The target was a periplasmic or exported protein from Gammaproteobacteria.

Target sequence: MKRVYWVLAFLFFSFQGIAASIQTVSKLQFGKQWAFNREEVMLDCRSDGALFVINPSTLMQYPLNDRATQLMVSNKVIATSLNKILLDDPEHSNQKMSIEPFQKAALALCDNTRDKK

Starting nanobody binder, numbered sequentially along the chain: EVQLVESGGGLVQPGRSLTLSCAASGFTVGDSRTTWYRQAPGKQRELVAFIQRGLTQYADSVKGRFTISRDNAKNSIYLQMNSLRPEDTALYYCAAELLVGGNPPDAYDYWGQGTQVTVSS

Predicted starting complex, target first:
Amino acid sequence: MKRVYWVLAFLFFSFQGIAASIQTVSKLQFGKQWAFNREEVMLDCRSDGALFVINPSTLMQYPLNDRATQLMVSNKVIATSLNKILLDDPEHSNQKMSIEPFQKAALALCDNTRDKK
Amino acid sequence: EVQLVESGGGLVQPGRSLTLSCAASGFTVGDSRTTWYRQAPGKQRELVAFIQRGLTQYADSVKGRFTISRDNAKNSIYLQMNSLRPEDTALYYCAAELLVGGNPPDAYDYWGQGTQVTVSS
């Protein structure tokens, strides 16, 4: 009897792991690790490994790694500084929340895309 | 040689519709992310909509009024604009993600020249 909810969890997990270079994530999913001044954002991994977070309301993109930052500063994409959407870290004065969990999640999107291409 | 050519702009009254076209040559639009941007006078260029592998996204300012689509047979991207408002007045650009060079290839956005949309009484 301890037994049926495994199947449901497995099915949900398998479906989300498969297909997209863009994925919506939410504050509820990340809990205390949530780093953005919005309830939802989209994570994006471009074909060259540039990582972005996207405001789903304006579609503005914010670079999550060095390659994305290079695209922004060289005017190859329309983007703006990540600090404009990052929350302050309540536990560390004068620091922004860590973006590492979001970099990992975004990079996983490219692993799926790279294998198919 | 990569080209993106926008067309279909014009002067229209508020509440009317226009369809913008973006014809691509030198690459295949199929899997590429393509984006419509717009720039009003004195403002920064802003994102309007994008399509990638059938996934579509819209800025809230146009959601429910604009529809982006792709026609792979014509190698073209379209923006259907309904219920146009004066604040939609802008130069509209099509952009596409291109893969250039080696291992791994670089990706960057390539831009068209733009087509003017003016919504005015």
């Amino acid at each position: 009897m301890k037994r049926v909810y495994w199947v449901l969890a497995f099915l949900f997990f398998s479906f989300q792991g498969i297909a997209a270079s863009i994925q919506t994530v939410s504050k509820l999913q990340f809990g205390k690790q949530w780093a953005f001044n919005r309830e939802e954002v989209m994570l994006d991994c471009r074909s060259d490994g540039a990582l972005f977070v996207i405001n789903p309301s304006t579609l503005m993109q914010y670079p999550l790694n060095d390659r994305a930052t290079q695209l922004m500063v060289s005017n190859k994409v329309i983007a703006t500084s990540l600090n404009k959407i990052l929350l302050d870290d309540p536990e560390h004065s004068n620091q922004k929340m860590s973006i590492e969990p979001f970099q990992k999640a975004a990079l996983a999107l490219c692993d799926n895309t790279r294998d198919k291409k | 040689e990569v080209q993106l050519v926008e067309s279909g702009g014009g002067l229209v009254q508020p509440g009317r519709s226009l369809t913008l076209s973006c014809a691509a040559s030198g690459f295949t639009v199929g899997d590429s992310r393509t984006t419509w941007y717009r720039q009003a006078p004195g403002k920064q260029r802003e994102l309007v909509a994008f399509i990638q592998r059938g996934l579509t996204q819209y800025a809230d300012s146009v959601k429910g009024r604009f529809t982006i689509s792709r026609d792979n047979a014509k190698n073209s991207i379209y923006l259907q604009m309904n219920s146009l408002r004066p604040e939609d007045t802008a130069l509209y650009y099509c952009a596409a993600e291109l893969l250039v060079g080696g291992n791994p290839p670089d990706a960057y956005d390539y831009w068209g020249q733009g087509t003017q949309v003016t919504v005015s009484s």

All structures and binding effects here were computed, and experiments would be needed to confirm them.

The first variant carried L55T in the binder's CDR2, where the leucine only grazed target I22. Introducing L55T kept the predicted affinity about level with that of the starting design. The threonine made similarly faint contact with target A20, so the swap probably gave up little and added little. The starting design remained the best design so far.

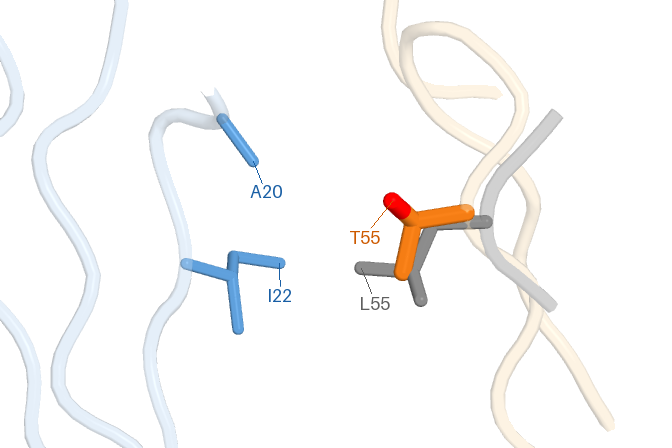
L55T beside target A20 and I22, with the old side chain in gray, the new one in orange and target residues in blue. Dashes in these pictures mark polar contacts in a single prediction; the text counts only contacts that most of the models share.

R53L+A59Y changed two CDR2 residues: R53 had brushed target A19, and A59 had rested against target T58. Against the best design so far, the pair was predicted to make a far poorer binder. L53 still brushed target A19, while Y59 lay against target S57 and T58. A bulky ring may have fitted that loop badly, or the lost positive charge may have mattered, but the contacts did not explain the drop. Neither mutation was kept.

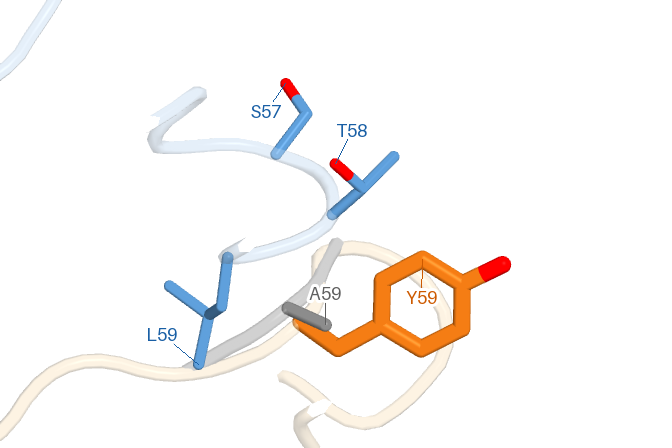
A59Y with target S57, T58 and L59, the earlier binder overlaid on the new pose.

Q57M replaced a CDR2 glutamine that lay against target M42. Relative to the best design so far, it made the modelled interaction neither stronger nor weaker. The methionine touched target L59 as well as M42. A nonpolar side chain seemed compatible with these hydrophobic neighbours, but the wider contact brought no clear benefit, and Q57 stayed.

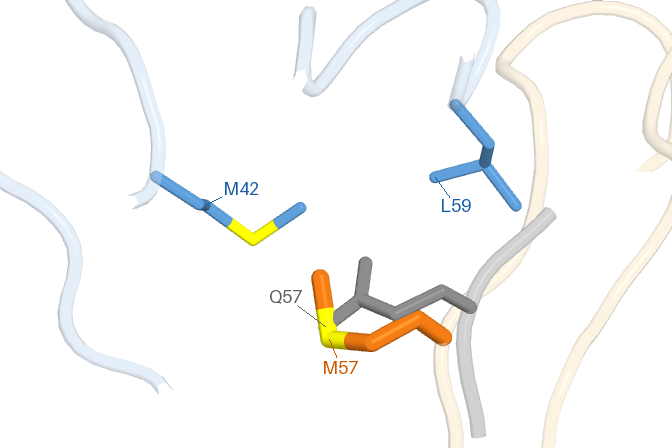
Q57M with target M42 and L59.

L55I put an isomer in place of the CDR2 leucine that skimmed target I22. The binder with L55I roughly matched the best design so far in predicted binding. The isoleucine had no consistent target contact, which suggested that the leucine's light touch was worth little in this design. The mutation was set aside.

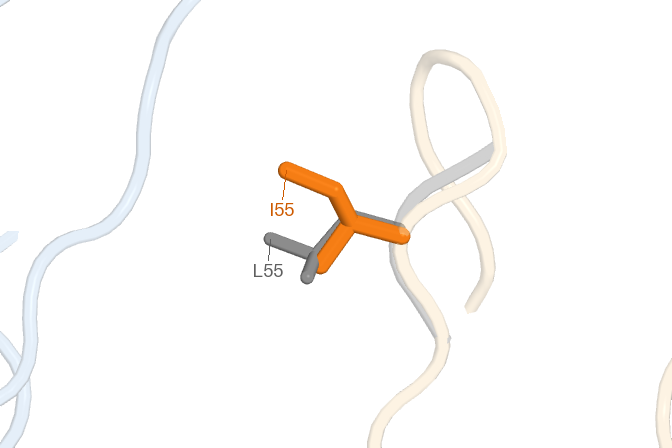
L55I, the earlier binder overlaid on the new pose, with no target residue near enough to draw.

In CDR3, P105H replaced a proline that had marginal contact with target D48. Introducing it left the computed affinity about the same. H105 formed a backbone hydrogen bond to target R67, in a helix, while binder A107 lost its backbone hydrogen bond to target D48. One bond may simply have offset the other, and P105 was retained.

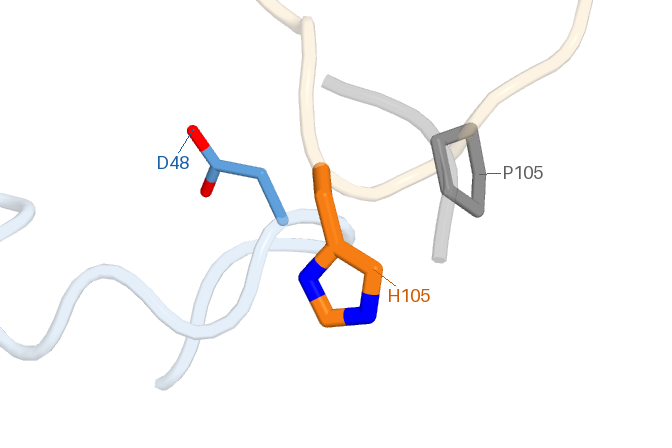
P105H with target D48.

R53Y+A107K altered CDR2 and CDR3 together. Binder R53 had grazed target A19, while A107 had sat against target D48 and made a backbone hydrogen bond to it. The pair was predicted to leave a poorer binder than the best design so far and was not carried forward. Y53 only brushed target I18, and K107 found no stable partner, despite having the opposite charge to target D48. Also lost were the hydrogen bond from binder Q52 to target S21 and the salt bridges from binder D106 and D109 to target R67 and R46, respectively. The long lysine might have displaced CDR3, though neither mutation was tested alone.

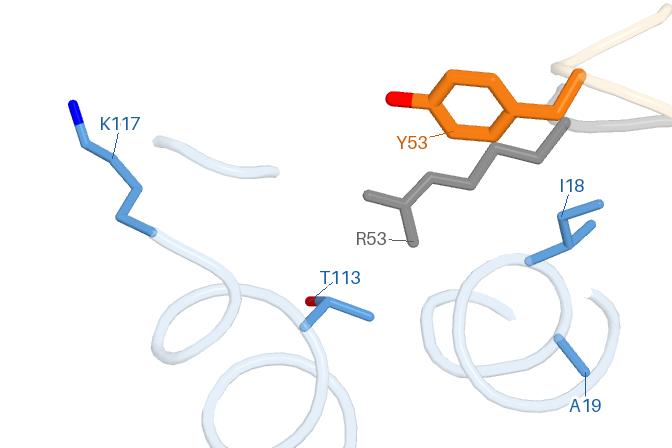
R53Y with target I18, A19, T113 and K117.

D109E lengthened a CDR3 aspartate that formed a salt bridge with target R46 and a backbone-to-backbone hydrogen bond with target K76. Relative to the best design so far, it weakened the predicted interaction. E109 made neither bond and only skimmed target K76 and V77, and binder A107 lost its hydrogen bond to target D48. New packing of binder R33 on target R46 and binder R53 on target T113 did not compensate. With the charge unchanged, the extra methylene probably upset the loop's fit. D109 stayed.

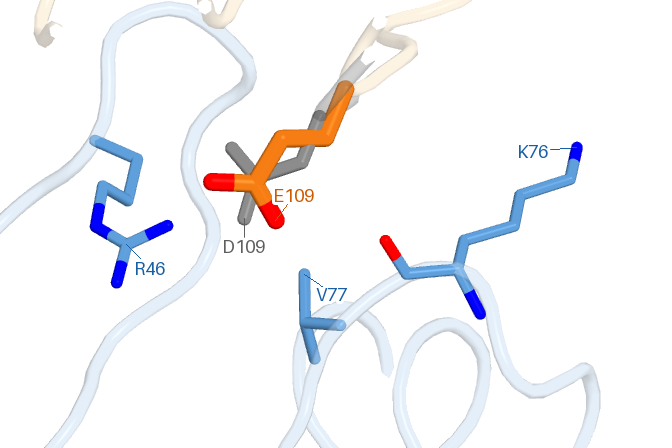
D109E with target R46, K76 and V77.

F50D put an aspartate in place of the CDR2 phenylalanine that rested on target I22 and L59. The binder with F50D was predicted to underperform the best design so far by a wide margin. It could not be placed reliably on the target, so its contacts were unknown. A short, charged side chain would likely cover this hydrophobic patch poorly and be costly to strip of water. F50 was retained.

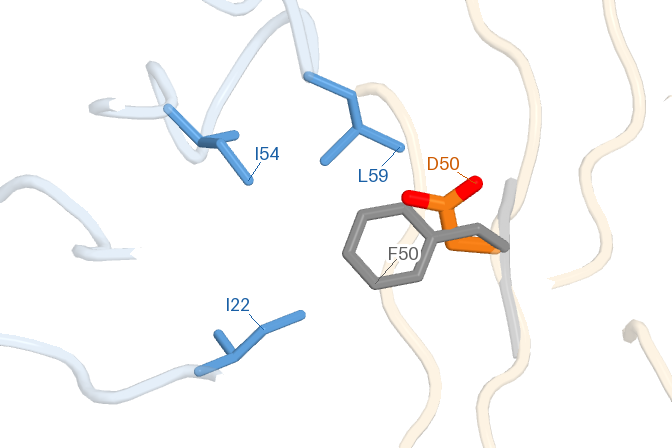
F50D with target I22, I54 and L59, the variant overlaid on the earlier design's pose.

Q57I placed a branched hydrophobic residue in CDR2, where the glutamine met target M42. Introducing it kept the expected affinity about where it was. I57 reached target I22, M42 and L59, and binder A59 gained contact with target L59, but binder Q52 lost its hydrogen bond to target S21. As with methionine, more nonpolar contact gave no net gain, suggesting a tolerant position. The mutation was not kept.

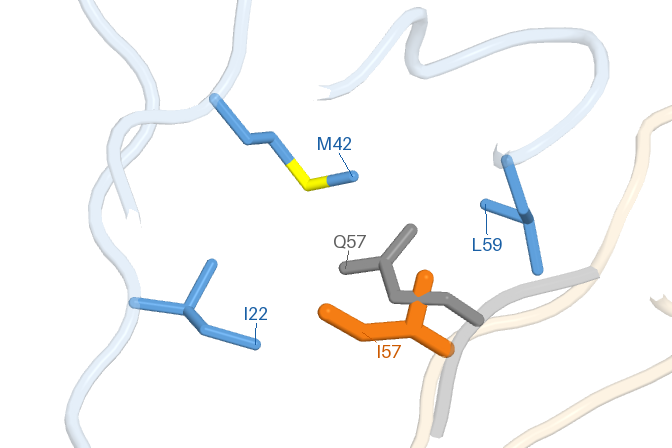
Q57I with target I22, M42 and L59.

Q52H+L99I changed a CDR2 glutamine that hydrogen-bonded to target S21 and a CDR3 leucine that leaned on target S47. Against the best design so far, the pair was predicted to give a better binder. H52 kept the bond to target S21 and added packing against target I22. I99 made only light contact with target S47, and binder framework residue L47 gained contact with target M60. Histidine offers both a polar group and a flat ring, which may have suited this strand, but its effect could not be separated from that of L99I. Both mutations were carried forward.

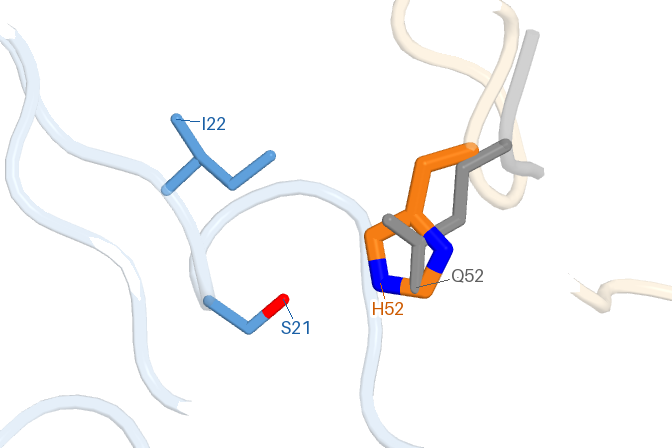
Q52H with target S21 and I22.

On that background, G54D added an acidic side chain at a CDR2 glycine with no lasting target contact. It left the modelled interaction about as strong as in the best design so far. D54 just reached target Q16 and probably lay too far toward the rim to matter. G54 stayed.

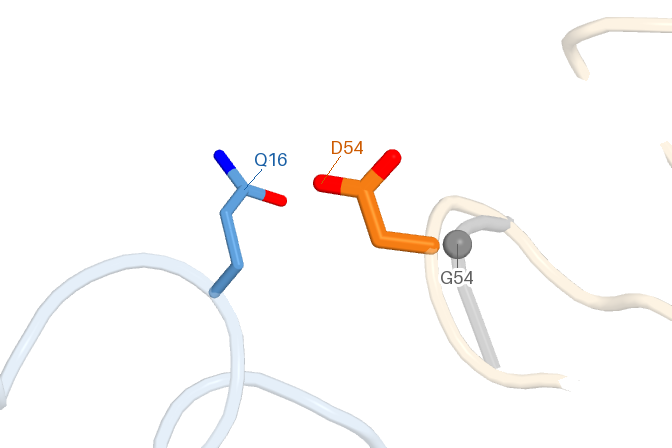
G54D with target Q16.

E97F exchanged a CDR3 glutamate, salt-bridged to target R46, for an aromatic residue. The binder with E97F was predicted to outbind the best design so far. F97 nestled against target R46, D48, L71 and V77, while binder F50 gained contact with target I54 and binder I99 with target D48. Binder R45 lost its packing on target I78, and binder D106 lost both its salt bridge with target R67 and a like-charge approach to target D48. Covering the target's leucine, valine and long arginine side chain with a ring apparently outweighed the lost ion pairs. E97F was carried forward.

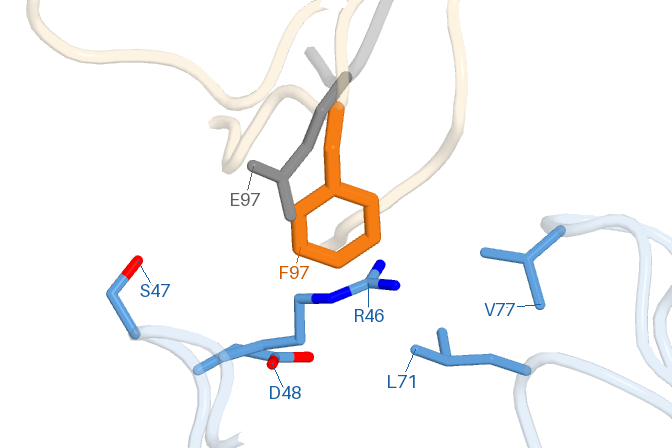
E97F with target R46, S47, D48, L71 and V77.

F97I then replaced the ring touching target R46, D48, L71 and V77 with a smaller, branched side chain. Introducing it sharply lowered the predicted affinity compared with the best design so far. I97 reached only target R46. Binder R33, F50 and I99 lost packing on target R46, I54 and S47, respectively, and binder D106 again approached the like-charged target D48. Binder R45 regained target I78 and binder A107 made a backbone hydrogen bond to target R46, without making up the difference. Hydrophobicity alone seemed insufficient without the ring's reach and flat shape, and F97 stayed.

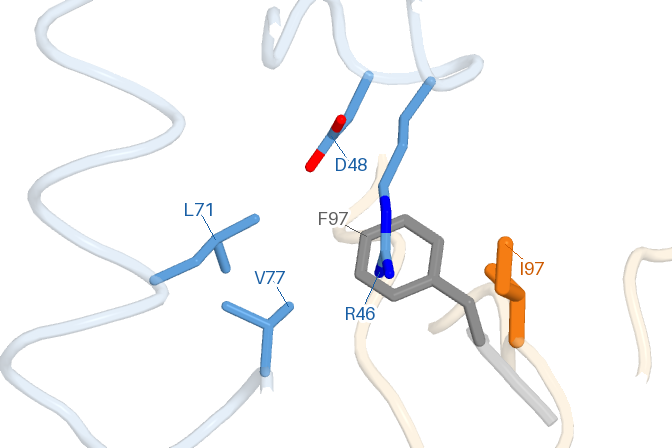
F97I with target R46, D48, L71 and V77.

L55T+P105A changed the CDR2 leucine, which by now lay against target I22, and the CDR3 proline, which grazed target R67. Relative to the best design so far, the pair made the computed interaction weaker. T55 only brushed target A20, and A105 still grazed target R67. Binder P104 gained contact with target D48, but binder D106 lost a salt bridge it had formed with target K76. Removing the proline may have loosened CDR3, or L55T, neutral earlier, may have cost more now that the leucine was engaged. Neither mutation was kept.

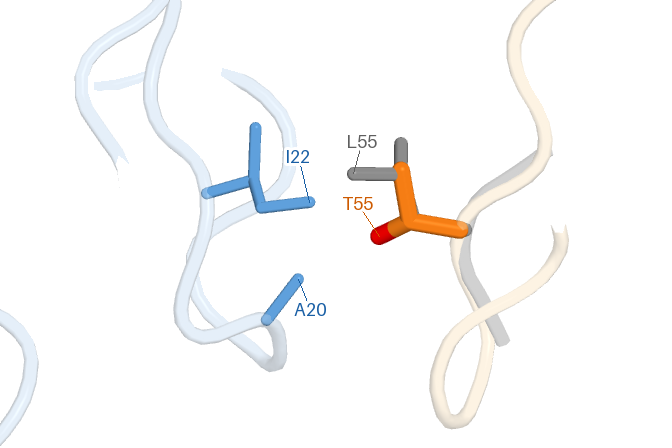
L55T with target A20 and I22.

D31N removed the charge from a CDR1 aspartate that had no persistent target contact. The binder with D31N approximately matched the best design so far in predicted affinity. The asparagine found no partner either, so the charge probably mattered little here. D31 was retained.

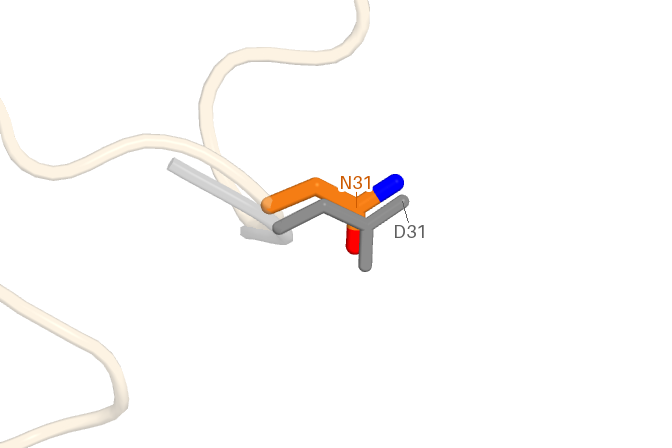
D31N, with no target residue near enough to draw.

F50Y added a hydroxyl to the CDR2 ring that sat against target I22, I54 and L59. Introducing it greatly lowered the predicted affinity compared with the best design so far. No dependable binding arrangement emerged, so the contacts could not supply a reason. Together with F50D, the result suggested that this hydrophobic patch had little room for a polar group, even on an intact ring. F50 stayed.

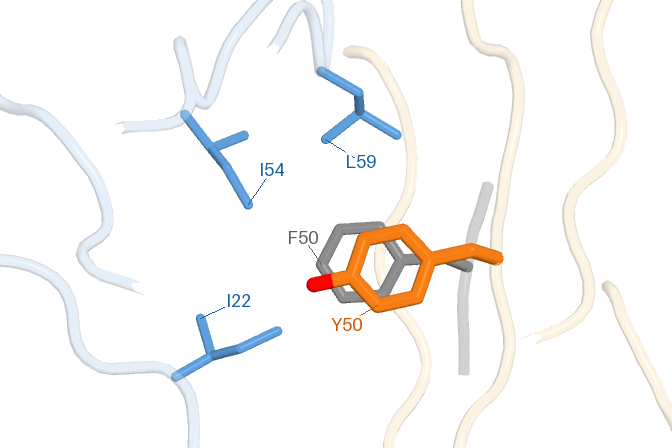
F50Y with target I22, I54 and L59.

The best design overall carried Q52H+E97F+L99I. It was predicted to bind far better than the starting design, and its interface was modelled with confidence.

Final sequence: EVQLVESGGGLVQPGRSLTLSCAASGFTVGDSRTTWYRQAPGKQRELVAFIHRGLTQYADSVKGRFTISRDNAKNSIYLQMNSLRPEDTALYYCAAFLIVGGNPPDAYDYWGQGTQVTVSS

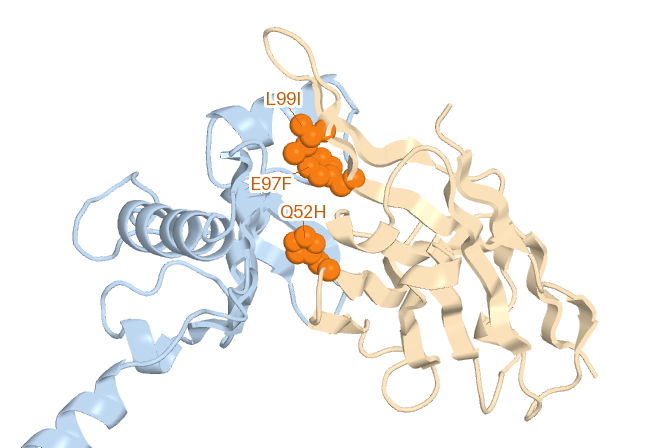
The final complex, with the target in pale blue, the binder in pale orange and the side chains changed by Q52H+E97F+L99I as orange spheres.

Overall, the predictions favored a binder with two phenylalanine anchors: F50 on target I22, I54 and L59, and F97 against target R46, D48, L71 and V77. Unmutated framework residues added nonpolar contact, with binder L47 on target L59 and M60, and binder Y37 and W111 on target I78.

Around these, the favored design had the short D109, whose backbone bonded to that of target K76, and the small A107 against target D48. Binder H52, hydrogen-bonded to target S21, and I99 were supported only as a pair. Salt bridges from binder R33 to target D44 and binder D106 to target K76, and hydrogen bonds from binder D60 to target S57, were present but never tested directly. Single mutations at binder positions 31, 54, 55, 57 and 105 made little predicted difference.

The predictions argued against polar or charged groups at binder position 50, a smaller branched residue at 97 and a longer acid at 109. They also disfavored R53L+A59Y, R53Y+A107K and L55T+P105A, without showing which mutation in each pair was responsible.